Designing an antibody Fv against acetolactate synthase

The target is acetolactate synthase from Gammaproteobacteria, possibly a single domain of it: MTNNKHNETPVAHLSLICTSNSILLERLLQIVRYRGFQVLNMSSNDLDNGDTEVNFLVKGQAKLTTLKKSLETLIDVQQCYLTDDKAKLATLLEMGFSSMNNPFIGNSAQQQAVG

The starting Fv, with its heavy chain (HC) and light chain (LC) each numbered sequentially: VH: QVQLQQSGAELVKPGASVKLSCKASGYTFTYQDIYWVKQRPGQGLEWIGEIDPDEGDTNFNEKFKSKATLTVDKSSSTAYMQLSSLTSEDSAVYYCTRDYYTDYWGQGTLVTVSA VL: DIQMTQSPASLSVSVGETVTITCRASENVYRKLAWYQQKQGKSPQLLVYAARTLADGVPSRFSGSGSGTQYSLKINSLQSEDFGSYYCQHRYIGTRTFGGGTKLEIK

Modelled complex:
Amino acid sequence: MTNNKHNETPVAHLSLICTSNSILLERLLQIVRYRGFQVLNMSSNDLDNGDTEVNFLVKGQAKLTTLKKSLETLIDVQQCYLTDDKAKLATLLEMGFSSMNNPFIGNSAQQQAVG
Amino acid sequence: QVQLQQSGAELVKPGASVKLSCKASGYTFTYQDIYWVKQRPGQGLEWIGEIDPDEGDTNFNEKFKSKATLTVDKSSSTAYMQLSSLTSEDSAVYYCTRDYYTDYWGQGTLVTVSA
Amino acid sequence: DIQMTQSPASLSVSVGETVTITCRASENVYRKLAWYQQKQGKSPQLLVYAARTLADGVPSRFSGSGSGTQYSLKINSLQSEDFGSYYCQHRYIGTRTFGGGTKLEIK
């Protein structure tokens, strides 16, 4: 059942650097939903320079590059990287974004569970 | 281990055309745009244009719109740039790079246009 | 198209000094701005993206700042390996224009 091609919906990680504002996450989630993706996991971490790092783990049958480019067109999105490392994806599926960001690498708010 | 391997130096006559290649490895070729940069000897960097390797869509610096043609071959993970109607002003090093972090650049291809 | 004006065009400084290079955009680029280093005979390398975020492996003596139309790259305590050329580039919309460059030379 789980190995049927109809049930093998691609999973991807998008990593974003964004301008911080109070409605940022709402805008990002609107685009993800509009493009037909389900959010499996999400994190949002403030950076020392005042920007926000946002990570999405998403699932959907729509085209990932369309989602990436839709996010990139937002004024508040500085960079959007579509991760292409399958070993990293497997780790993220098991452990979430806490595996990416050691919670104590010089940042007291480095781990934010969202999603 | 991301690499962008560019084709070798070209010596060509005025009025001819040349086709430069940029072979990508170490990542999912369709996930990032490829863009091309010109640098004449002793001069700065000029953005030529970019191509979406997934859709084939292009966007150009107006200065190069009639000079350069960008294509990709998905099966070989290779991007191409054809420069037409060459003049001495086209003598330069040409770089390819991908559109994420842009810390992965090709080594450059020297094109020399000489009678 | 958005024009990028970079200054100074060249700068002669000693190891250990602090350097600031500036880049002015003809219109707001919303911090979608990168800084590159290019050593003679080499491909450019990314230093800063999103105006303020250091690329992986870039020493902390480099920092980017700015918003709107005014951006800066600062190099604290200059090292001998920092000499070369520096370029800003916007990545907002339309084209992806580079600044004219700054050649950083040893005094």

Every structure and outcome described here is a model's prediction, and none comes from an experiment.

Problem 1. The starting design is the current lead. Is HC Y100->V + LC Y92->S predicted to make association with the target less stable?

Solution. No, predicted stability is about the same, so the lead stays. In CDR-H3, valine still packs against target Y81 and adds Q79, suggesting that the aromatic ring is dispensable. In CDR-L3, serine gives up only a faint touch on target I75. HC D99 also loses an unfavorable approach to target E72.

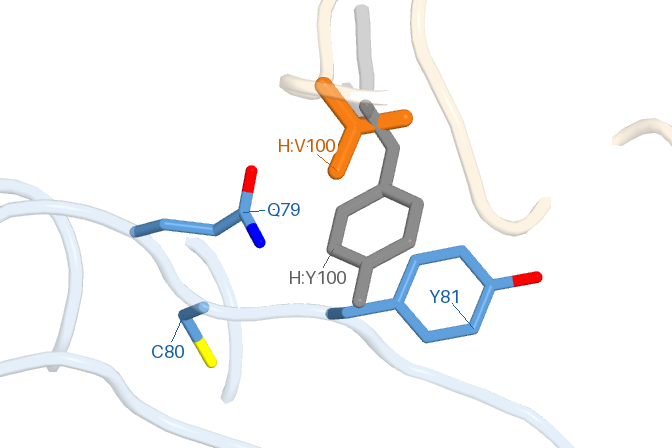
HC Y100->V beside target Q79, C80 and Y81, with the old side chain gray, the new one orange and target residues blue. Dashes in these pictures mark polar contacts in a single prediction; the text counts only contacts that most of the models share.

Problem 2. Claim: HC D54->I + HC E55->D + LC Y30->N is predicted to bind better than the current lead. Agree or disagree?

Solution. Disagree; predicted binding is far worse, and no reliable pose emerges. In the lead, both CDR-H2 acids form salt bridges with target K63, HC D54 hydrogen-bonds to T65, and LC Y30 packs against target I75. Removing one acid, shortening the other and losing the ring could each contribute.

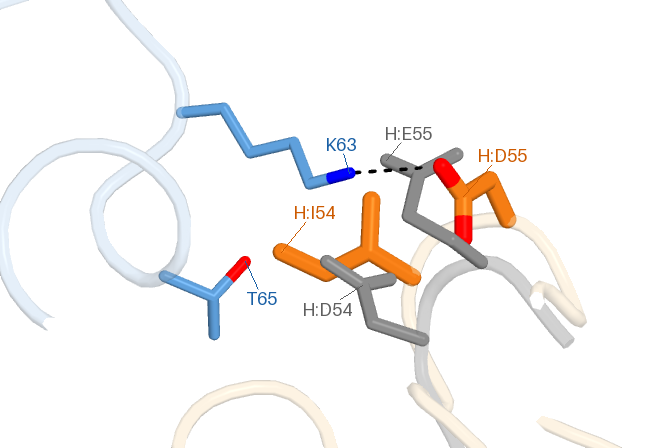
HC D54->I + HC E55->D near target K63 and T65.

Problem 3. Is HC D54->L + LC Y92->K predicted to be a stronger or weaker binder than the current lead?

Solution. Weaker, in the prediction. Leucine rests against target T65 but cannot replace the aspartate's hydrogen bond there or its salt bridge to K63. The new lysine finds no lasting partner, although LC I93 gains contact with target T73. The lost polar pairing is the likelier cause.

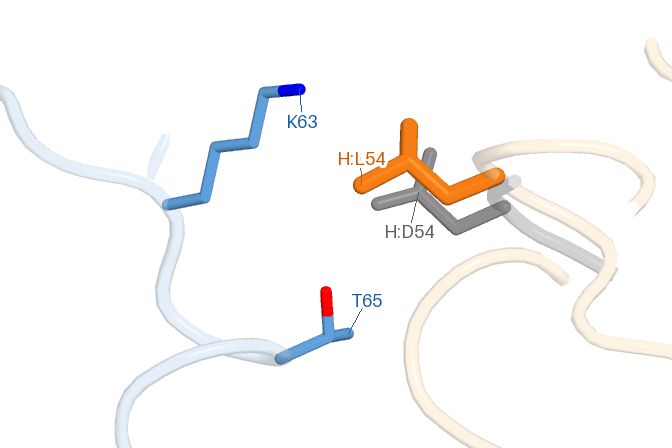
HC D54->L near target K63 and T65.

Problem 4. In predicted binding, is LC R31->M + LC R52->G an improvement or a regression over the current lead?

Solution. A large predicted regression. LC R31 in CDR-L1 forms a salt bridge with target D51 and a hydrogen bond with T19, while LC R52 in CDR-L2 packs against target N49 and bonds to its backbone. Neither replacement holds a contact, suggesting that this acidic region favors positive, hydrogen-bonding side chains.

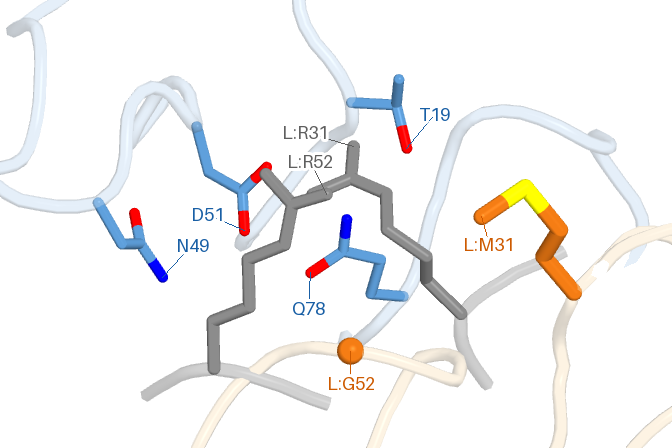
LC R31->M + LC R52->G with target T19, N49, D51 and Q78.

Problem 5. Does HC Y100->S + LC R31->K make the modelled association less stable?

Solution. No, it becomes more stable in the model, and this design becomes the current lead. Lysine drops the hydrogen bond to target T19 but keeps the D51 salt bridge and packs against Q78. Serine still meets target Y81, and LC A50 gains contact with target I17. Keeping the charge while adjusting the fit may help, though neither mutation is tested alone.

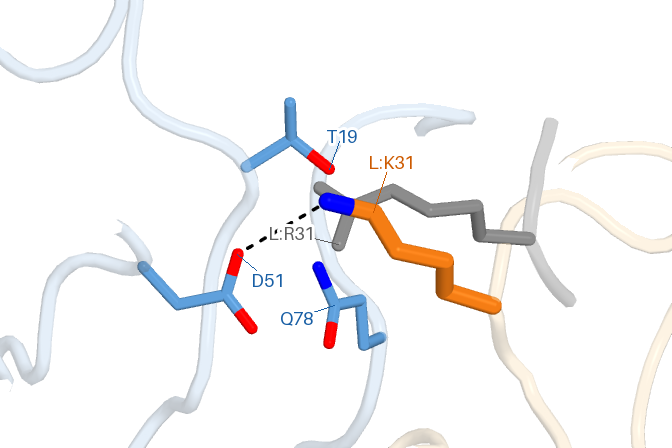
LC R31->K among target T19, D51 and Q78.

Problem 6. Claim: LC Y92->S + LC I93->S is expected to bind better than the current lead. Agree or disagree?

Solution. Agree, it is predicted to bind better, and both serines carry forward into the new lead. Neither holds a target contact, and the old pair offered only the tyrosine's brush with target I75. However, the pose shifts and LC R52 gains a salt bridge with target D48. Trimming CDR-L3 may therefore help indirectly, by letting the Fv settle differently.

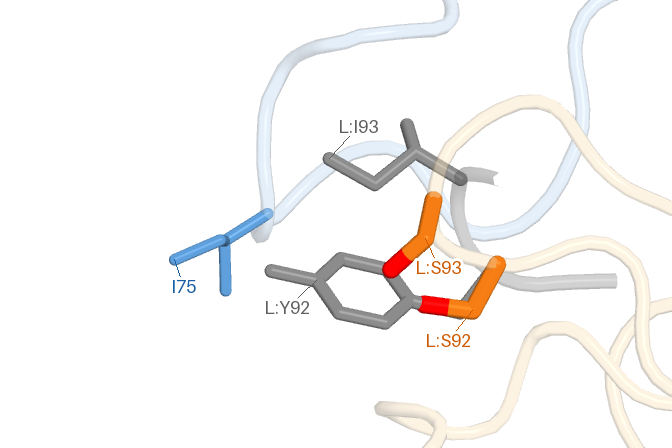
LC Y92->S + LC I93->S near target I75.

Problem 7. Is HC Y31->R + HC Y101->G + HC D103->E computed to bind more strongly or more weakly than the current lead?

Solution. More strongly, by the computation, so these mutations join the lead. In CDR-H1, the tyrosine packs against target L64, L82 and D84, whereas arginine keeps only L64. In CDR-H3, glycine reduces the packing on target Y81 to a graze, and neither acid at HC 103 engages the target. These contacts do not explain the gain.

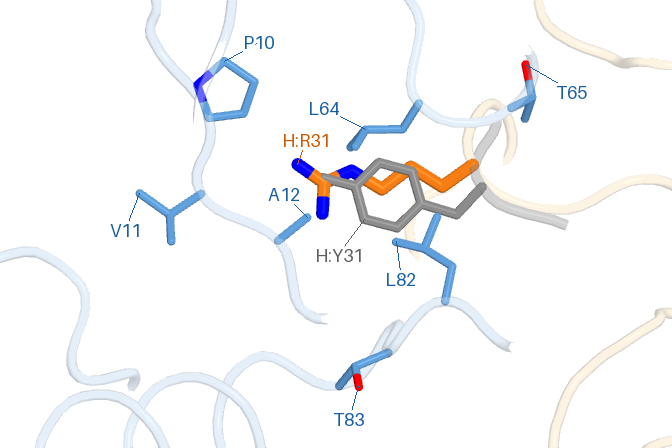
HC Y31->R with nearby target residues including L64, T65, L82 and T83.

Problem 8. Is HC R31->V + HC D33->E + LC R52->Y a predicted improvement or regression in binding over the current lead?

Solution. Neither; it is predicted to perform on par, and the lead stays. Valine trades target L64 for L82. The longer CDR-H1 acid keeps its salt bridge to target K69 but approaches the like-charged E72, while HC E50 replaces HC D52 as another partner for K69. Tyrosine still packs against target N49 but loses the hydrogen bond to it and the D48 salt bridge. Gains and losses may cancel.

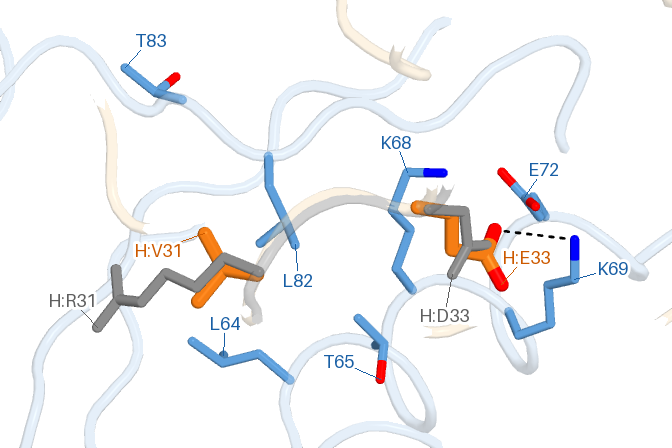
HC R31->V + HC D33->E with target L64, K69, E72 and L82.

Problem 9. Is HC S100->P + LC Y49->L expected to destabilize association relative to the current lead?

Solution. Yes, predicted association is far less stable. Framework residue LC Y49 packs against target Q79 and Y81; leucine keeps Q79 but exchanges Y81 for F104. Proline loses the serine's slight touch on target Y81. The pose shifts, LC K32 loses its bond to the target V77 backbone, and LC R52 swaps target D48 for D51. The missing ring or a stiffened CDR-H3 could be responsible.

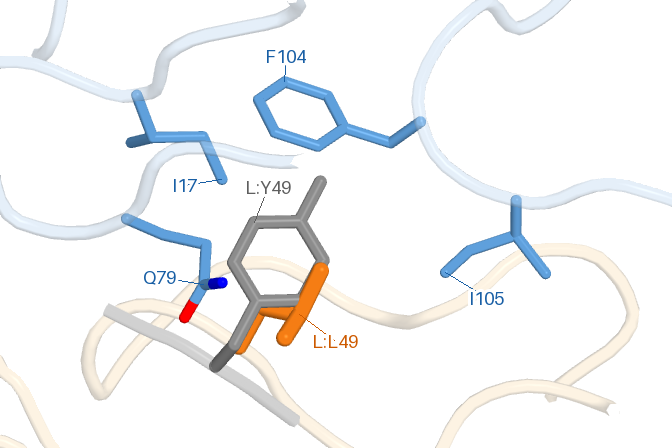
LC Y49->L with target I17, Q79, F104 and I105, the old binder overlaid on the new pose.

Problem 10. Claim: HC R98->N + HC S100->Y binds better than the current lead in the model. Agree or disagree?

Solution. Disagree; predicted binding is about equal, so the lead is unchanged. Asparagine forfeits the CDR-H3 salt bridge to target D84. Tyrosine reaches farther than serine, packing against target T83 and D84 and hydrogen-bonding along T83 to D85. This network may offset both the lost charge pair and LC K32's lost bond to target V77.

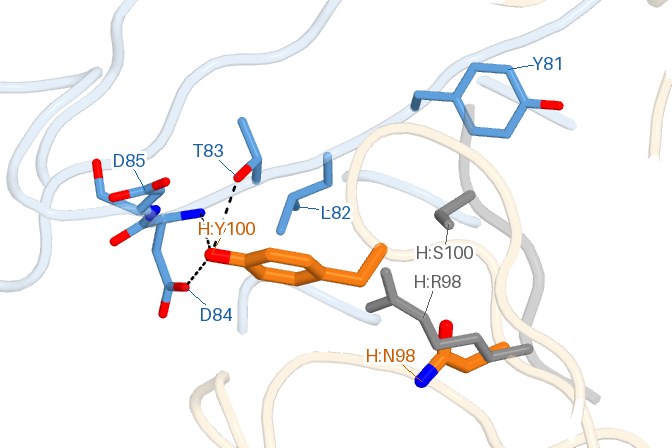
HC R98->N + HC S100->Y beside target Y81 through D85.

Problem 11. Is HC D33->E + LC A50->L a stronger or weaker predicted binder than the current lead?

Solution. Far weaker in the prediction, with no dependable pose. In the lead, HC D33 pairs with target K69, and LC A50 in CDR-L2 sits against target I17 and Q78. Since design 8 tolerates the same glutamate, suspicion falls on leucine, which may be too bulky for the alanine's space.

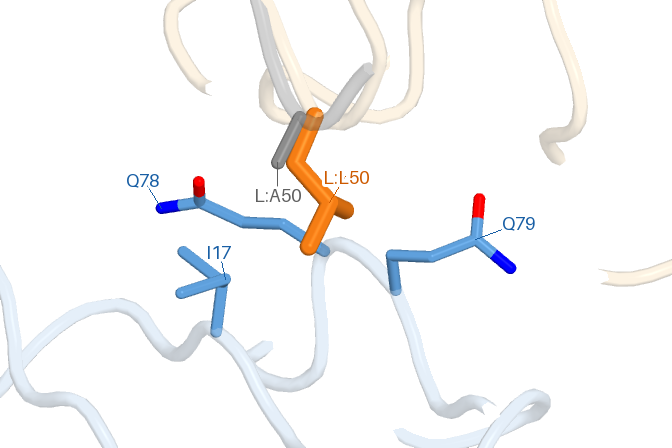
LC A50->L with target I17, Q78 and Q79, the variant overlaid on the earlier design's pose.

Problem 12. For modelled binding, is HC D33->Y + HC G101->V + LC T53->G an improvement or a regression over the current lead?

Solution. Neither; it is modelled as on par and is not kept. Tyrosine replaces the salt bridge to target K69 with packing on T65 and K69, and HC E50 again takes over from HC D52, perhaps supplying the charge K69 needs. Valine packs against target Y81, though LC R91 loses its hydrogen bond there. Glycine sacrifices only a light touch on target I17.

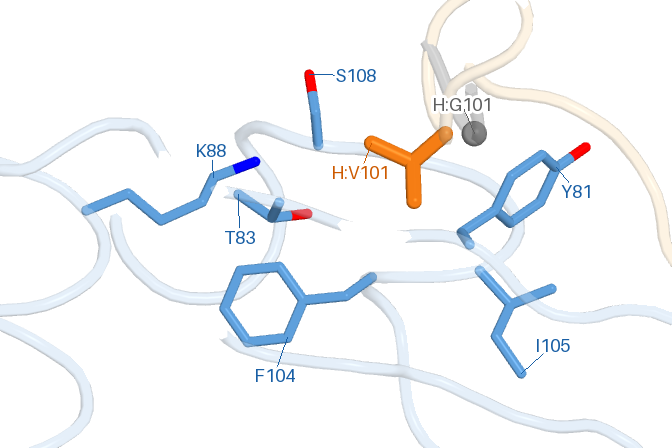
HC G101->V with surrounding target residues including Y81, T83 and F104.

Problem 13. Does HC D54->V + LC Y30->E + LC R52->N make the computed association less stable than the current lead's?

Solution. Yes, it is computed to be far less stable, and the model cannot place the Fv with confidence. The mutations remove an acid beside target K63, put a charge where a ring packs on hydrophobic I75, and take away the positive partner of D48. Any of these could matter.

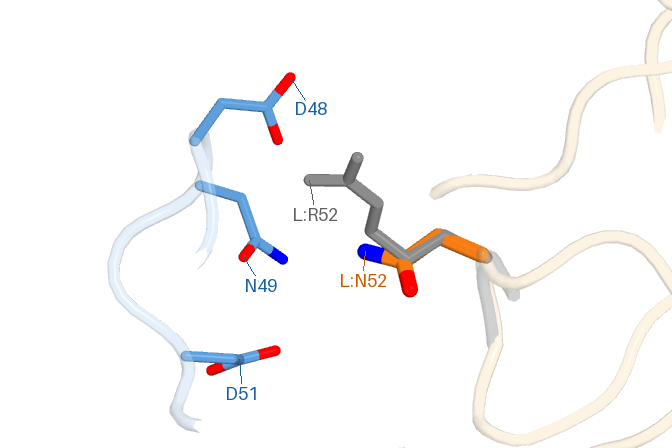
LC R52->N with target D48, N49 and D51, the variant overlaid on the earlier design's pose.

Problem 14. Claim: HC D99->E + HC G101->I is a better predicted binder than the current lead. Agree or disagree?

Solution. Disagree; the prediction is about equal, and the lead stays. Either acid at HC 99 forms a salt bridge with target K68 while lying near E72, so attraction and repulsion both persist. Isoleucine adds packing on target Y81 without evident benefit.

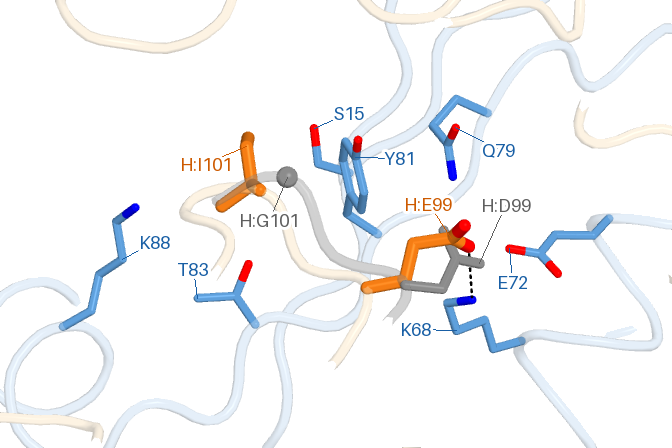
HC D99->E + HC G101->I with target K68, E72, Q79 and Y81.

Problem 15. Is LC Y49->L + LC R91->S expected to bind more strongly or more weakly than the current lead?

Solution. Much more weakly, the model predicts. Leucine still packs against target Q79 and Y81 and adds I105, but serine cannot reproduce the hydrogen bonds that LC R91 in CDR-L3 makes to Q79 and Y81. The pose shifts, breaking LC R52's polar links to target D48 and N49. Together with design 9, this hints that LC Y49 helps position the Fv.

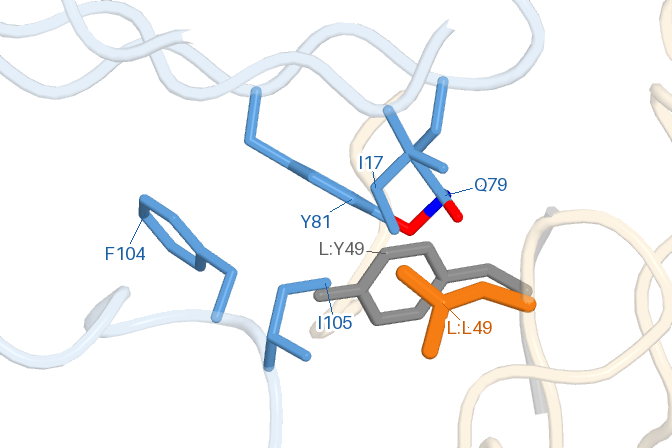
LC Y49->L with target I17, Q79, Y81, F104 and I105.

Problem 16. Is HC Q32->E + HC S100->G an improvement or a regression in predicted binding over the current lead?

Solution. A predicted regression. In CDR-H1, glutamine hydrogen-bonds to the target L82 backbone and packs against D84. Glutamate loses that bond and brings a negative charge close to D84, whose salt bridge with HC R98 disappears. Glycine only skims the target, and LC R91 loses its bond to target Y81. Charge repulsion is a plausible cause.

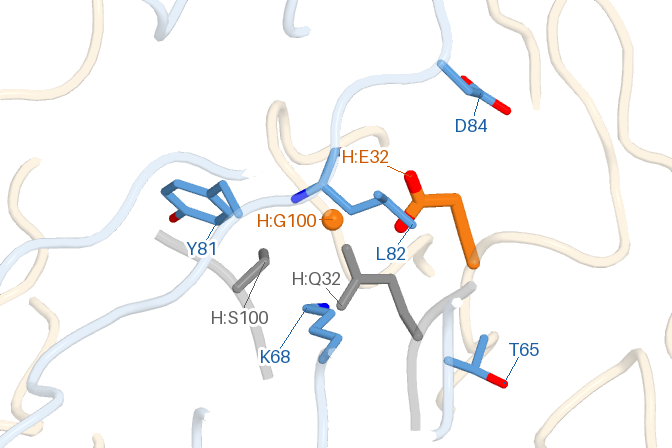
HC Q32->E + HC S100->G with target K68, Y81, L82 and D84.

Problem 17. Is HC G101->M + LC K32->N predicted to make association less stable than in the current lead?

Solution. Yes, predicted association is far less stable, with no trustworthy pose. LC K32 in CDR-L1 donates hydrogen bonds to the backbone of target E72, L74 and V77 and packs against I75 and Q78. Shorter, neutral asparagine probably cannot do the same. HC 101, beside target Y81, accepts valine and isoleucine in other designs, making the lost lysine the likelier cause.

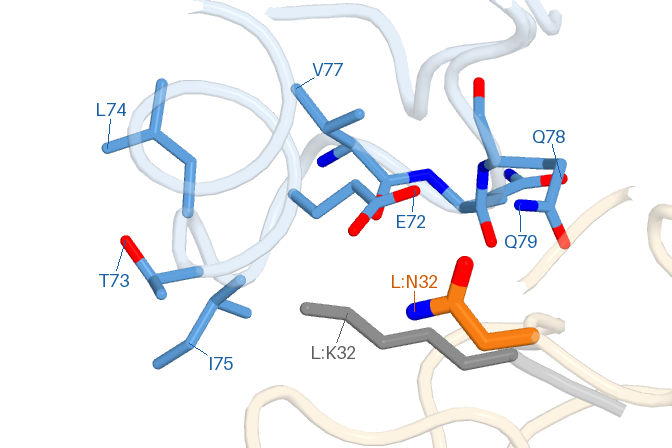
LC K32->N with target E72, L74, I75, V77 and Q78, the variant overlaid on the earlier design's pose.

The best design overall is design 7, which has a confidently modelled interface and is predicted to bind far better than the start. It carries HC Y31->R + HC Y100->S + HC Y101->G + HC D103->E + LC R31->K + LC Y92->S + LC I93->S.

Its sequence is: VH: QVQLQQSGAELVKPGASVKLSCKASGYTFTRQDIYWVKQRPGQGLEWIGEIDPDEGDTNFNEKFKSKATLTVDKSSSTAYMQLSSLTSEDSAVYYCTRDSGTEYWGQGTLVTVSA VL: DIQMTQSPASLSVSVGETVTITCRASENVYKKLAWYQQKQGKSPQLLVYAARTLADGVPSRFSGSGSGTQYSLKINSLQSEDFGSYYCQHRSSGTRTFGGGTKLEIK

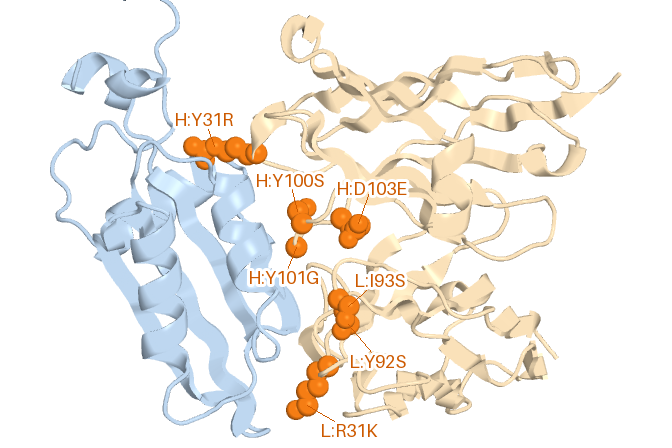
The whole final complex, with the target pale blue, the binder pale orange and side chains that differ from the start as orange spheres.

Because every design combines mutations, preferences at single positions remain inferences. On the heavy chain, the predictions favor acids facing target K63, K68 and K69, supplied by HC D33, D52, D54, E55 and D99, although a neighboring acid may cover for HC D33. Near target L82 and D84 they favor neutral, hydrogen-bonding HC Q32, with HC R98 or a substitute hydrogen-bond network holding D84.

On the light chain, they favor LC K32 against the target backbone around E72 to V77, and positive LC K31 and R52 facing target D51 and D48, though tyrosine is tolerated at LC 52. They also favor the rings of LC Y30 on target I75 and LC Y49 on target Q79 and Y81, long polar LC R91 beside that same pair, small LC A50 against target I17, and serines at LC 92 and 93. HC 31, 100 and 101 accept varied side chains, and extra contact there brings no clear gain.

The predictions discourage hydrophobic residues at HC 54, an acid at HC 32, proline at HC 100, bulk at LC 50, shortening LC K32 or R91, replacing the LC Y30 or Y49 rings, and removing the positive charges at LC 31 and 52 together.